A tyrosine on one of the target's strands is the landmark of this site, with valines, a histidine and charged side chains around it. The target was a cupin type-2 domain-containing protein from Pseudomonadota, and the binder a 65-residue minibinder. Every structure and binding effect here was inferred by computation, and none was measured.

Target sequence: MNTPREVLKAADIAAMEPDHSVHPLNENAVRLKRSLGDATGLTQLGFHLMTLMPGHESTEYHRHLYAEECVYVLSGTGEAIVGGQTHAIGPGDFMGFPRGGAAHTMLNTGALPLVYLVAGDRPEHDVCDYPKLGKRLYKAGADKVFVDLGTAPA

Starting binder: DEDDEEHTYRVLVIDLDTGNVHTVRYDKPMSRKKKRKLRRVLERIEEVFPVRFIVEEADERRRRR

A model of the two together, with the target as the first chain:
């Protein structure tokens, strides 16, 4: 049984096979993820190197009531939709999403991969709103319930 | 077995902070065993968040089919 290494060199990260995933609520949210936090043994903080191919979204438009997230763009370009407003994003841009704040997602509108870091805390309990879908997720540890809220707010 | 008999259920969701009420309908029948499992999950959610779930057997309504 080996202790996770605290230091990942760039070559080690490049050699990681990314996890391919599609968001369960958004078939266009196709993500390539290298979890740097998991690879180094973090449990309370998520930290991932993400890649979105052209035309793909980062997630379903959502907000967390208890978790916080942030994004730092490394390369490529695209759009962030935050609180119903569209913002162009590119290398060096930063977005912070405090708990209970505006709903958000990103779309790779460019011709190259959109590469970014995403980080967030991992509260055991959380509520996630999906305004476009009119859904809310209640999560208590491993227990989850989706609730239909009706017409989604903007 | 009576636990295997299936019923249609709905779940009323009351947000205790806002007073808003929402309905989650289960269109597929479920056994009483599955309903009890659902109730236990909902109880754990209620322990953590200001929300109440009321699980009801769905009323017979007008049917056009």

In the starting model, binder I45, F49 and V51 gathered around that tyrosine, target Y138. Each step changed the working design, meaning the best binder up to that point.

## Step 1: Position 24

Changing V to A at position 24 left predicted binding about the same. V24, on the binder's second strand, had rested against target V147. The variant could not be placed reliably, so contacts did not explain the tolerance, and valine stayed.

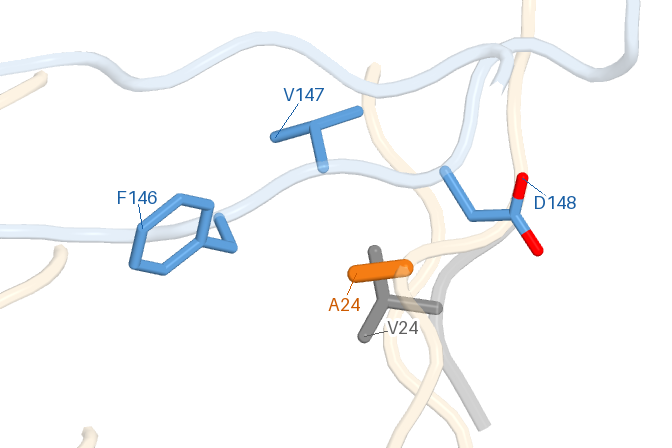
V to A at position 24 near target F146, V147 and D148, with the old side chain gray, the new one orange and target residues blue. Each close-up shows one of several predicted models, with close polar atoms joined by dashes; only those that persist from model to model count as bonds in the text.

## Step 2: Positions 42, 48 and 53

Predicted binding after L to A at position 42, V to G at position 48 and F to Y at position 53 was weaker. Binder L42 and F53 had covered target V145, while V48 met target H125. No dependable pose emerged. Lost nonpolar surface or a helix loosened by glycine could have been responsible.

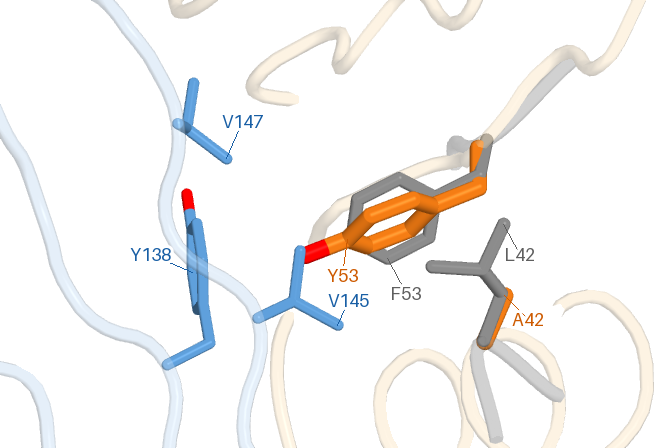
F to Y at position 53 and L to A at position 42, laid onto the earlier pose beside target Y138, V145 and V147.

## Step 3: Position 44

With R to L at position 44 in place, modelled binding was weaker than for the working design. R44, on the first helix, had lain against target D143. The new arrangement was uncertain, but leucine, with neither charge nor a side-chain hydrogen-bond donor, probably made a poor neighbour for a carboxylate.

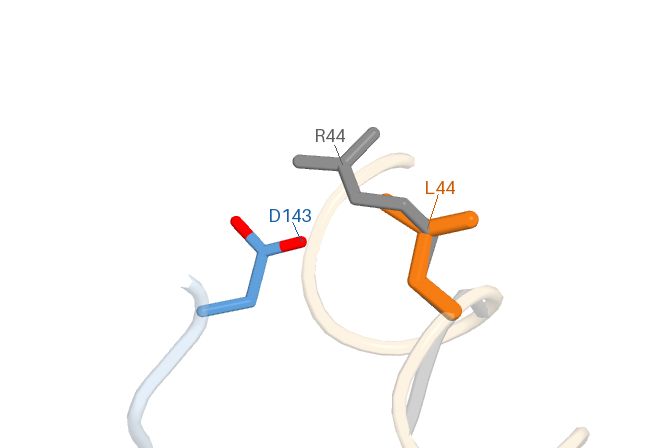
R to L at position 44, laid onto the earlier pose beside target D143.

## Step 4: Position 59

Changing D to R at position 59 made no real difference to the prediction. Neither residue, on the second helix, engaged the target steadily, which may be why reversing the charge mattered little. Binder V48 picked up target A140 without evident benefit, and the change was dropped.

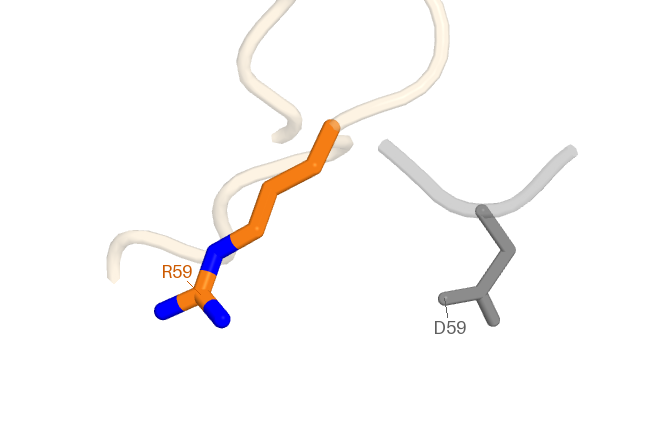
D to R at position 59, with the old binder laid onto the new pose and no target residue near enough to draw.

## Step 5: Positions 45, 49 and 53

Computed binding after I to V at position 45, F to M at position 49 and F to E at position 53 was weaker. I45 had touched target Y138, A140 and V145, and the loop residue F49 had nestled among target Y66, H125, D126, V127, Y138 and K139. The variant had no trustworthy pose. A charge replacing F53 beside target V145 was one plausible cause, though it was not isolated.

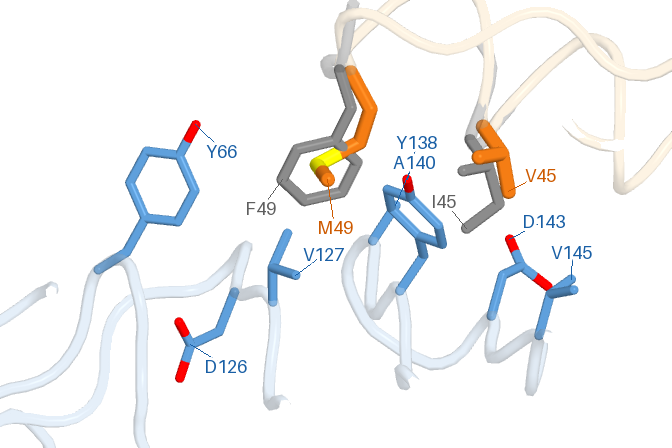
F to M at position 49 and I to V at position 45, laid onto the earlier pose near target Y66, V127, Y138 and V145.

## Step 6: Positions 22, 45 and 53

With H to R at position 22, I to L at position 45 and F to V at position 53, binding was predicted to weaken. H22 had leaned on target L149, and both I45 and F53 on target V145. Reshaping that nonpolar cover may have spoiled the fit, but the complex was too uncertain to tell.

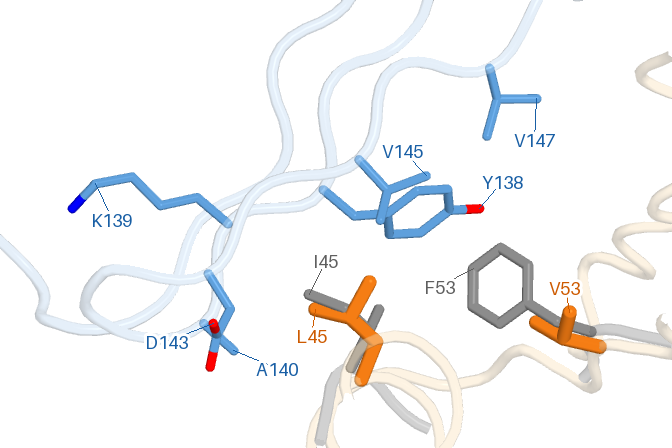
I to L at position 45 and F to V at position 53, laid onto the earlier pose near target Y138, A140 and V145.

## Step 7: Position 49

Changing F to L at position 49 brought a large predicted improvement and was carried forward. Leucine kept the contacts with target Y66, H125, D126, V127 and Y138, giving up K139, while binder I45 traded target Y138 for K144. A smaller, more pliable side chain probably fitted this pocket better than a rigid ring, even though the ring reached further.

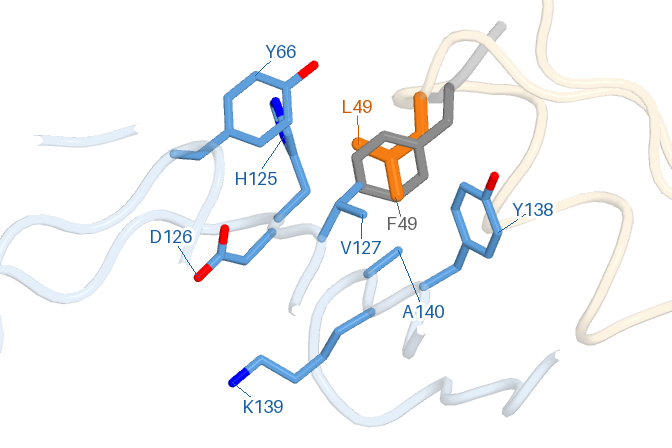
F to L at position 49 among target Y66, H125, V127, Y138 and K139.

## Step 8: Position 49

Predicted binding after L to V at position 49 was far weaker. L49 had occupied the pocket between target Y66 and Y138, and the valine variant found no convincing placement. Being shorter and branched next to the backbone, valine likely could not reach as deep.

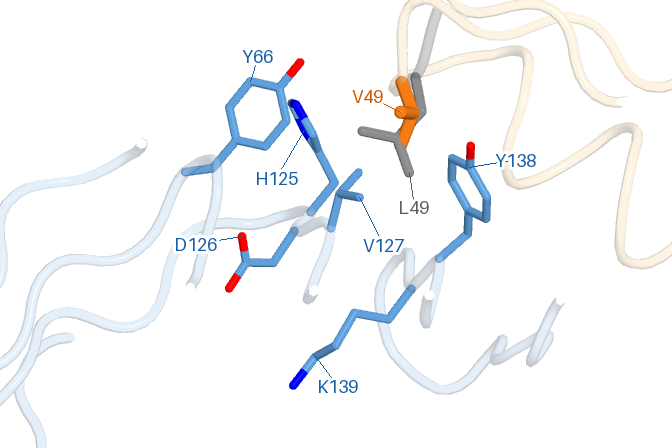
L to V at position 49 among target Y66, H125, V127 and Y138.

## Step 9: Position 53

With F to I at position 53 in place, modelled binding was much weaker. In the working design F53, on the third strand, now lay against target Y138. Isoleucine gave no reliable pose despite being hydrophobic, suggesting that the ring's reach or flat shape mattered.

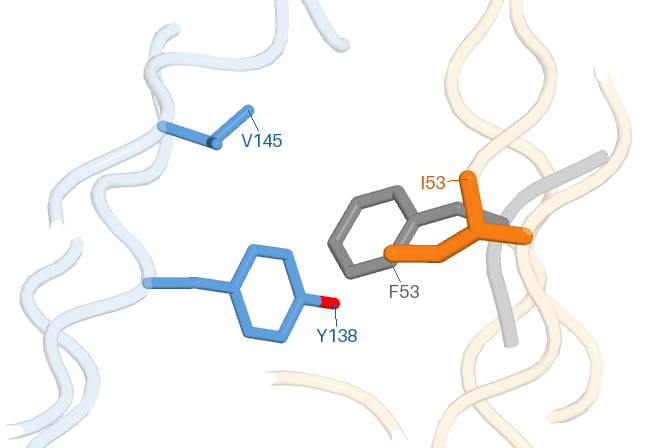
F to I at position 53, laid onto the earlier pose beside target Y138 and V145.

## Step 10: Position 53

Changing F to D at position 53 was a large predicted regression, and it left the binder's placement unresolved. Aspartate offered a short, charged group where a ring had met target Y138, and stripping water from that charge would presumably be costly.

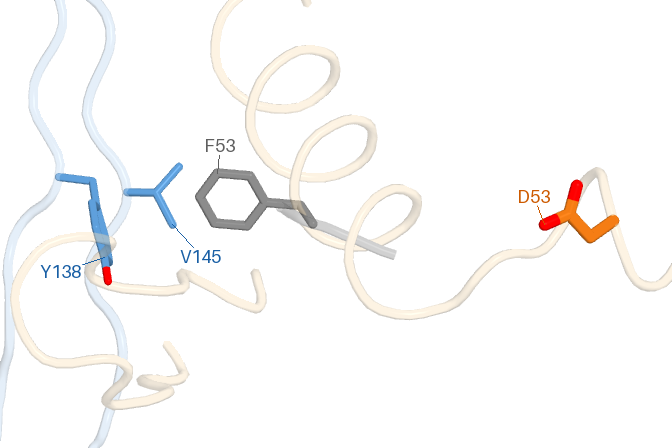
F to D at position 53, laid onto the earlier pose beside target Y138 and V145.

## Step 11: Position 53

Computed binding after F to S at position 53 was far weaker, again without a credible pose. Nonpolar, charged and small polar replacements had now all fared badly, pointing to the loss of the ring against target Y138 as their shared problem.

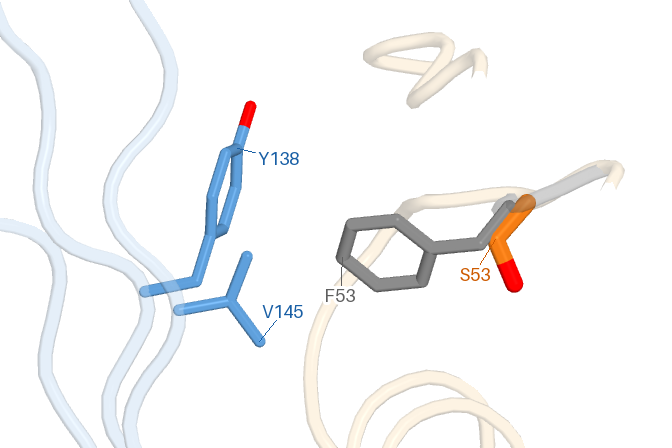
F to S at position 53, laid onto the earlier pose beside target Y138 and V145.

## Step 12: Positions 24, 50 and 51

With V to W at position 24, P to M at position 50 and V to Y at position 51, predicted binding fell sharply. W24 extended from target V147 to D148 and L149, Y51 stayed on target Y138, and M50 lost proline's faint touch on target Y66.

Binder I45 and V48 gained contact with target Y138 and A140, respectively. However, binder V13 left target V147, and the salt bridge from binder D15 to target R136 broke. The added bulk may have pushed the first strand away.

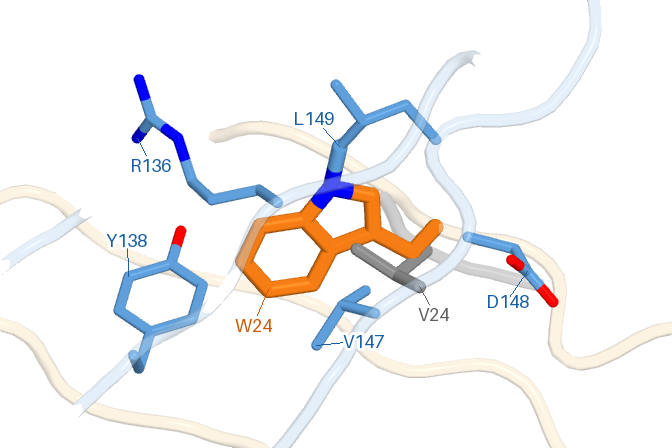
V to W at position 24, with the old binder laid onto the new pose, near target R136, V147, D148 and L149.

## Step 13: Positions 22, 44 and 50

Changing H to F at position 22, R to T at position 44 and P to L at position 50 set the prediction far back. H22 had met target L149, R44 had by now formed a salt bridge with target D143, and P50 had grazed target Y66. Losing that charge pair or proline's rigidity could have hurt, but there was no firm pose to inspect.

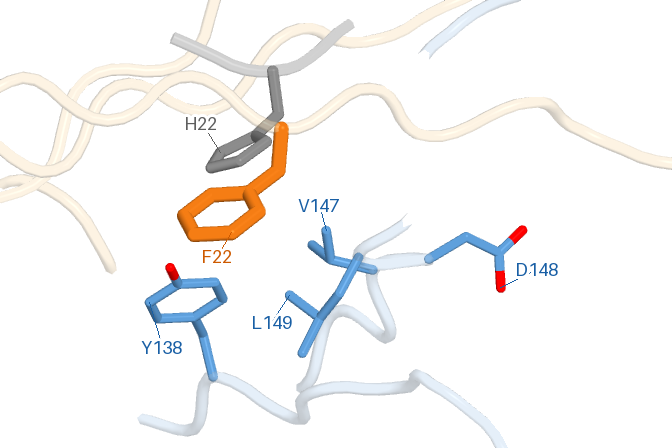
H to F at position 22 near target V147, D148 and L149.

## Step 14: Position 41

Predicted binding after V to S at position 41 was stronger, and serine joined the working design. Valine, on the first helix, had merely pressed against target D143. Serine kept that contact and added a hydrogen bond, plausibly suiting the carboxylate better. Binder F53 also regained target V145.

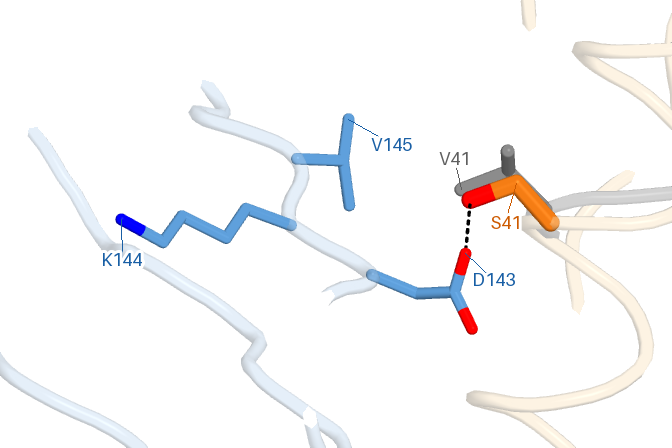
V to S at position 41 beside target D143, K144 and V145.

## Step 15: Positions 26, 44 and 49

With Y to W at position 26, R to Y at position 44 and L to I at position 49, modelled binding was far weaker. W26 lost tyrosine's light contact with target V145. Y44 exchanged the salt bridge to target D143 for a hydrogen bond to E124 and packing against E124 and A140. I49 stayed in its pocket but lost target D126, while binder V13 gained target Y138. The new contacts apparently did not repay the losses, though no single change could be blamed.

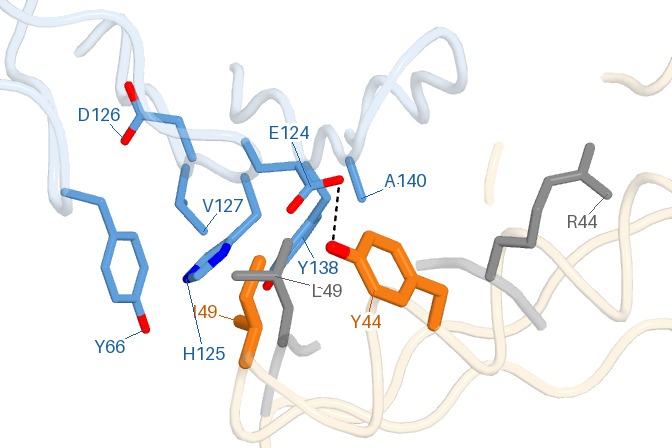
L to I at position 49 and R to Y at position 44 near target Y66, E124, D126, Y138 and A140.

## Step 16: Positions 41, 49 and 60

Changing S to V at position 41, L to F at position 49 and E to G at position 60 caused a large computed regression, with no secure pose. E60 had made no lasting target contact. The likelier cause was undoing both earlier gains, the hydroxyl at target D143 and the leucine beside target Y138.

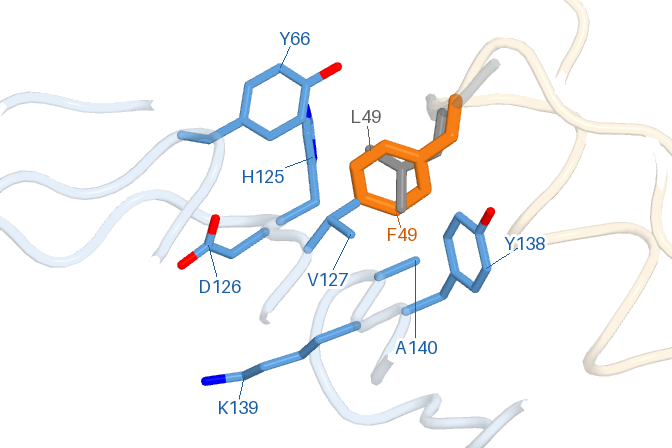
L to F at position 49 among target Y66, H125, V127 and Y138.

## Step 17: Positions 12, 13 and 25

Predicted binding after L to Y at position 12, V to S at position 13 and R to F at position 25 was stronger, and all three were kept. Strand positions 12 and 25 had no consistent target contact before or after, and S13 only brushed target V147, where valine had packed.

Binder T23 gained a backbone-to-backbone hydrogen bond with target D148, V24 moved from target V147 to V145, and L49 let go of target D126. The second strand may have settled into better pairing with the target's strand, but the credit belonged to the changes as a group.

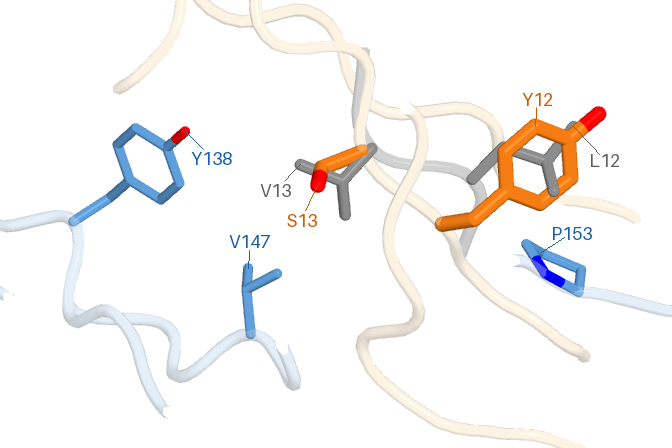
V to S at position 13 and L to Y at position 12, with target Y138, V147 and P153.

## Step 18: Position 2

With E to D at position 2 in place, expected binding was about the same, so glutamate remained. The change preserved the charge of a loop residue that had no stable contact with the target in either form.

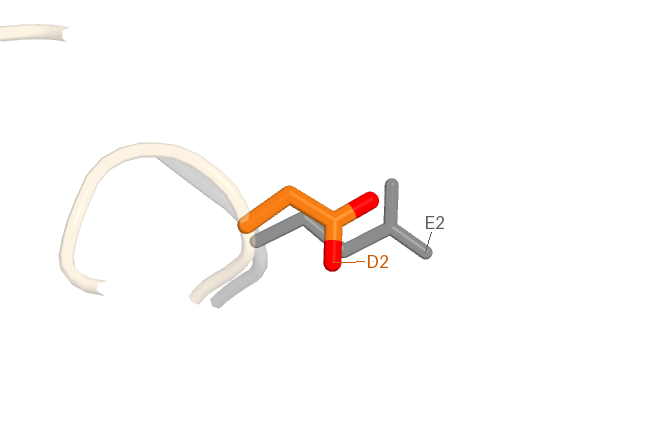
E to D at position 2, with no target residue near enough to draw.

## Step 19: Positions 24, 56 and 64

Changing V to A at position 24, E to R at position 56 and R to K at position 64 left the prediction about level, and none was kept. A24 only skimmed target V145, F146 and V147, where valine had sat against V145. Binder H22 gained target D148, perhaps compensating, while positions 56 and 64 still had no steady partner on the target.

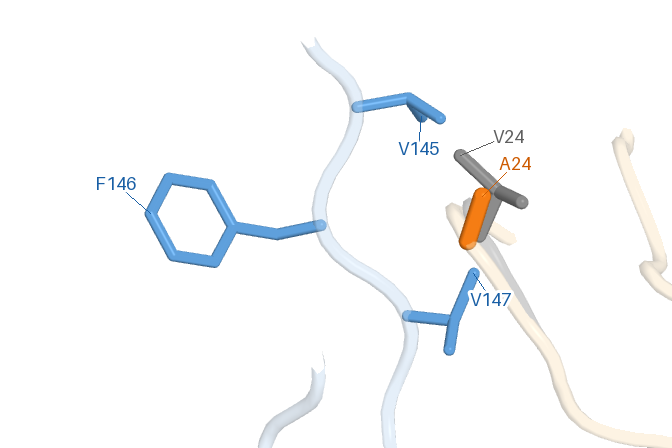
V to A at position 24 beside target V145, F146 and V147.

## What the predictions favor

The best design came from step 17 and was predicted to bind far better than the start. It carried Y12, S13, F25, S41 and L49, and its interface was modelled with confidence.

Final binder: DEDDEEHTYRVYSIDLDTGNVHTVFYDKPMSRKKKRKLRRSLERIEEVLPVRFIVEEADERRRRR

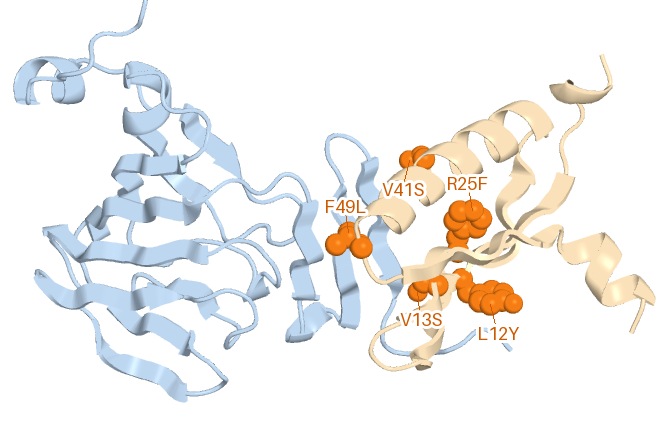
The whole final complex, with the target pale blue, the binder pale orange and side chains that differ from the start as orange spheres.

The predictions favored a closely fitted nonpolar core. That meant leucine at binder position 49, among target Y66, H125, V127 and Y138, and phenylalanine at 53, against target Y138 and V145. Binder L42, I45, V48 and V51 completed the patch, though none was changed alone, and position 24 tolerated valine or alanine.

Around that core, they favored polar partners for target D143: a hydroxyl at binder position 41 and arginine at 44. The best model also paired binder D15 with target R136, joined the backbones of binder T23 and target D148, and rested binder H22 on target V147 and L149.

They argued against phenylalanine or valine at 49, removing the ring at 53 and replacing the arginine at 44. More tentatively, since those changes came together, they also disfavored bulky aromatics at 24 and 51.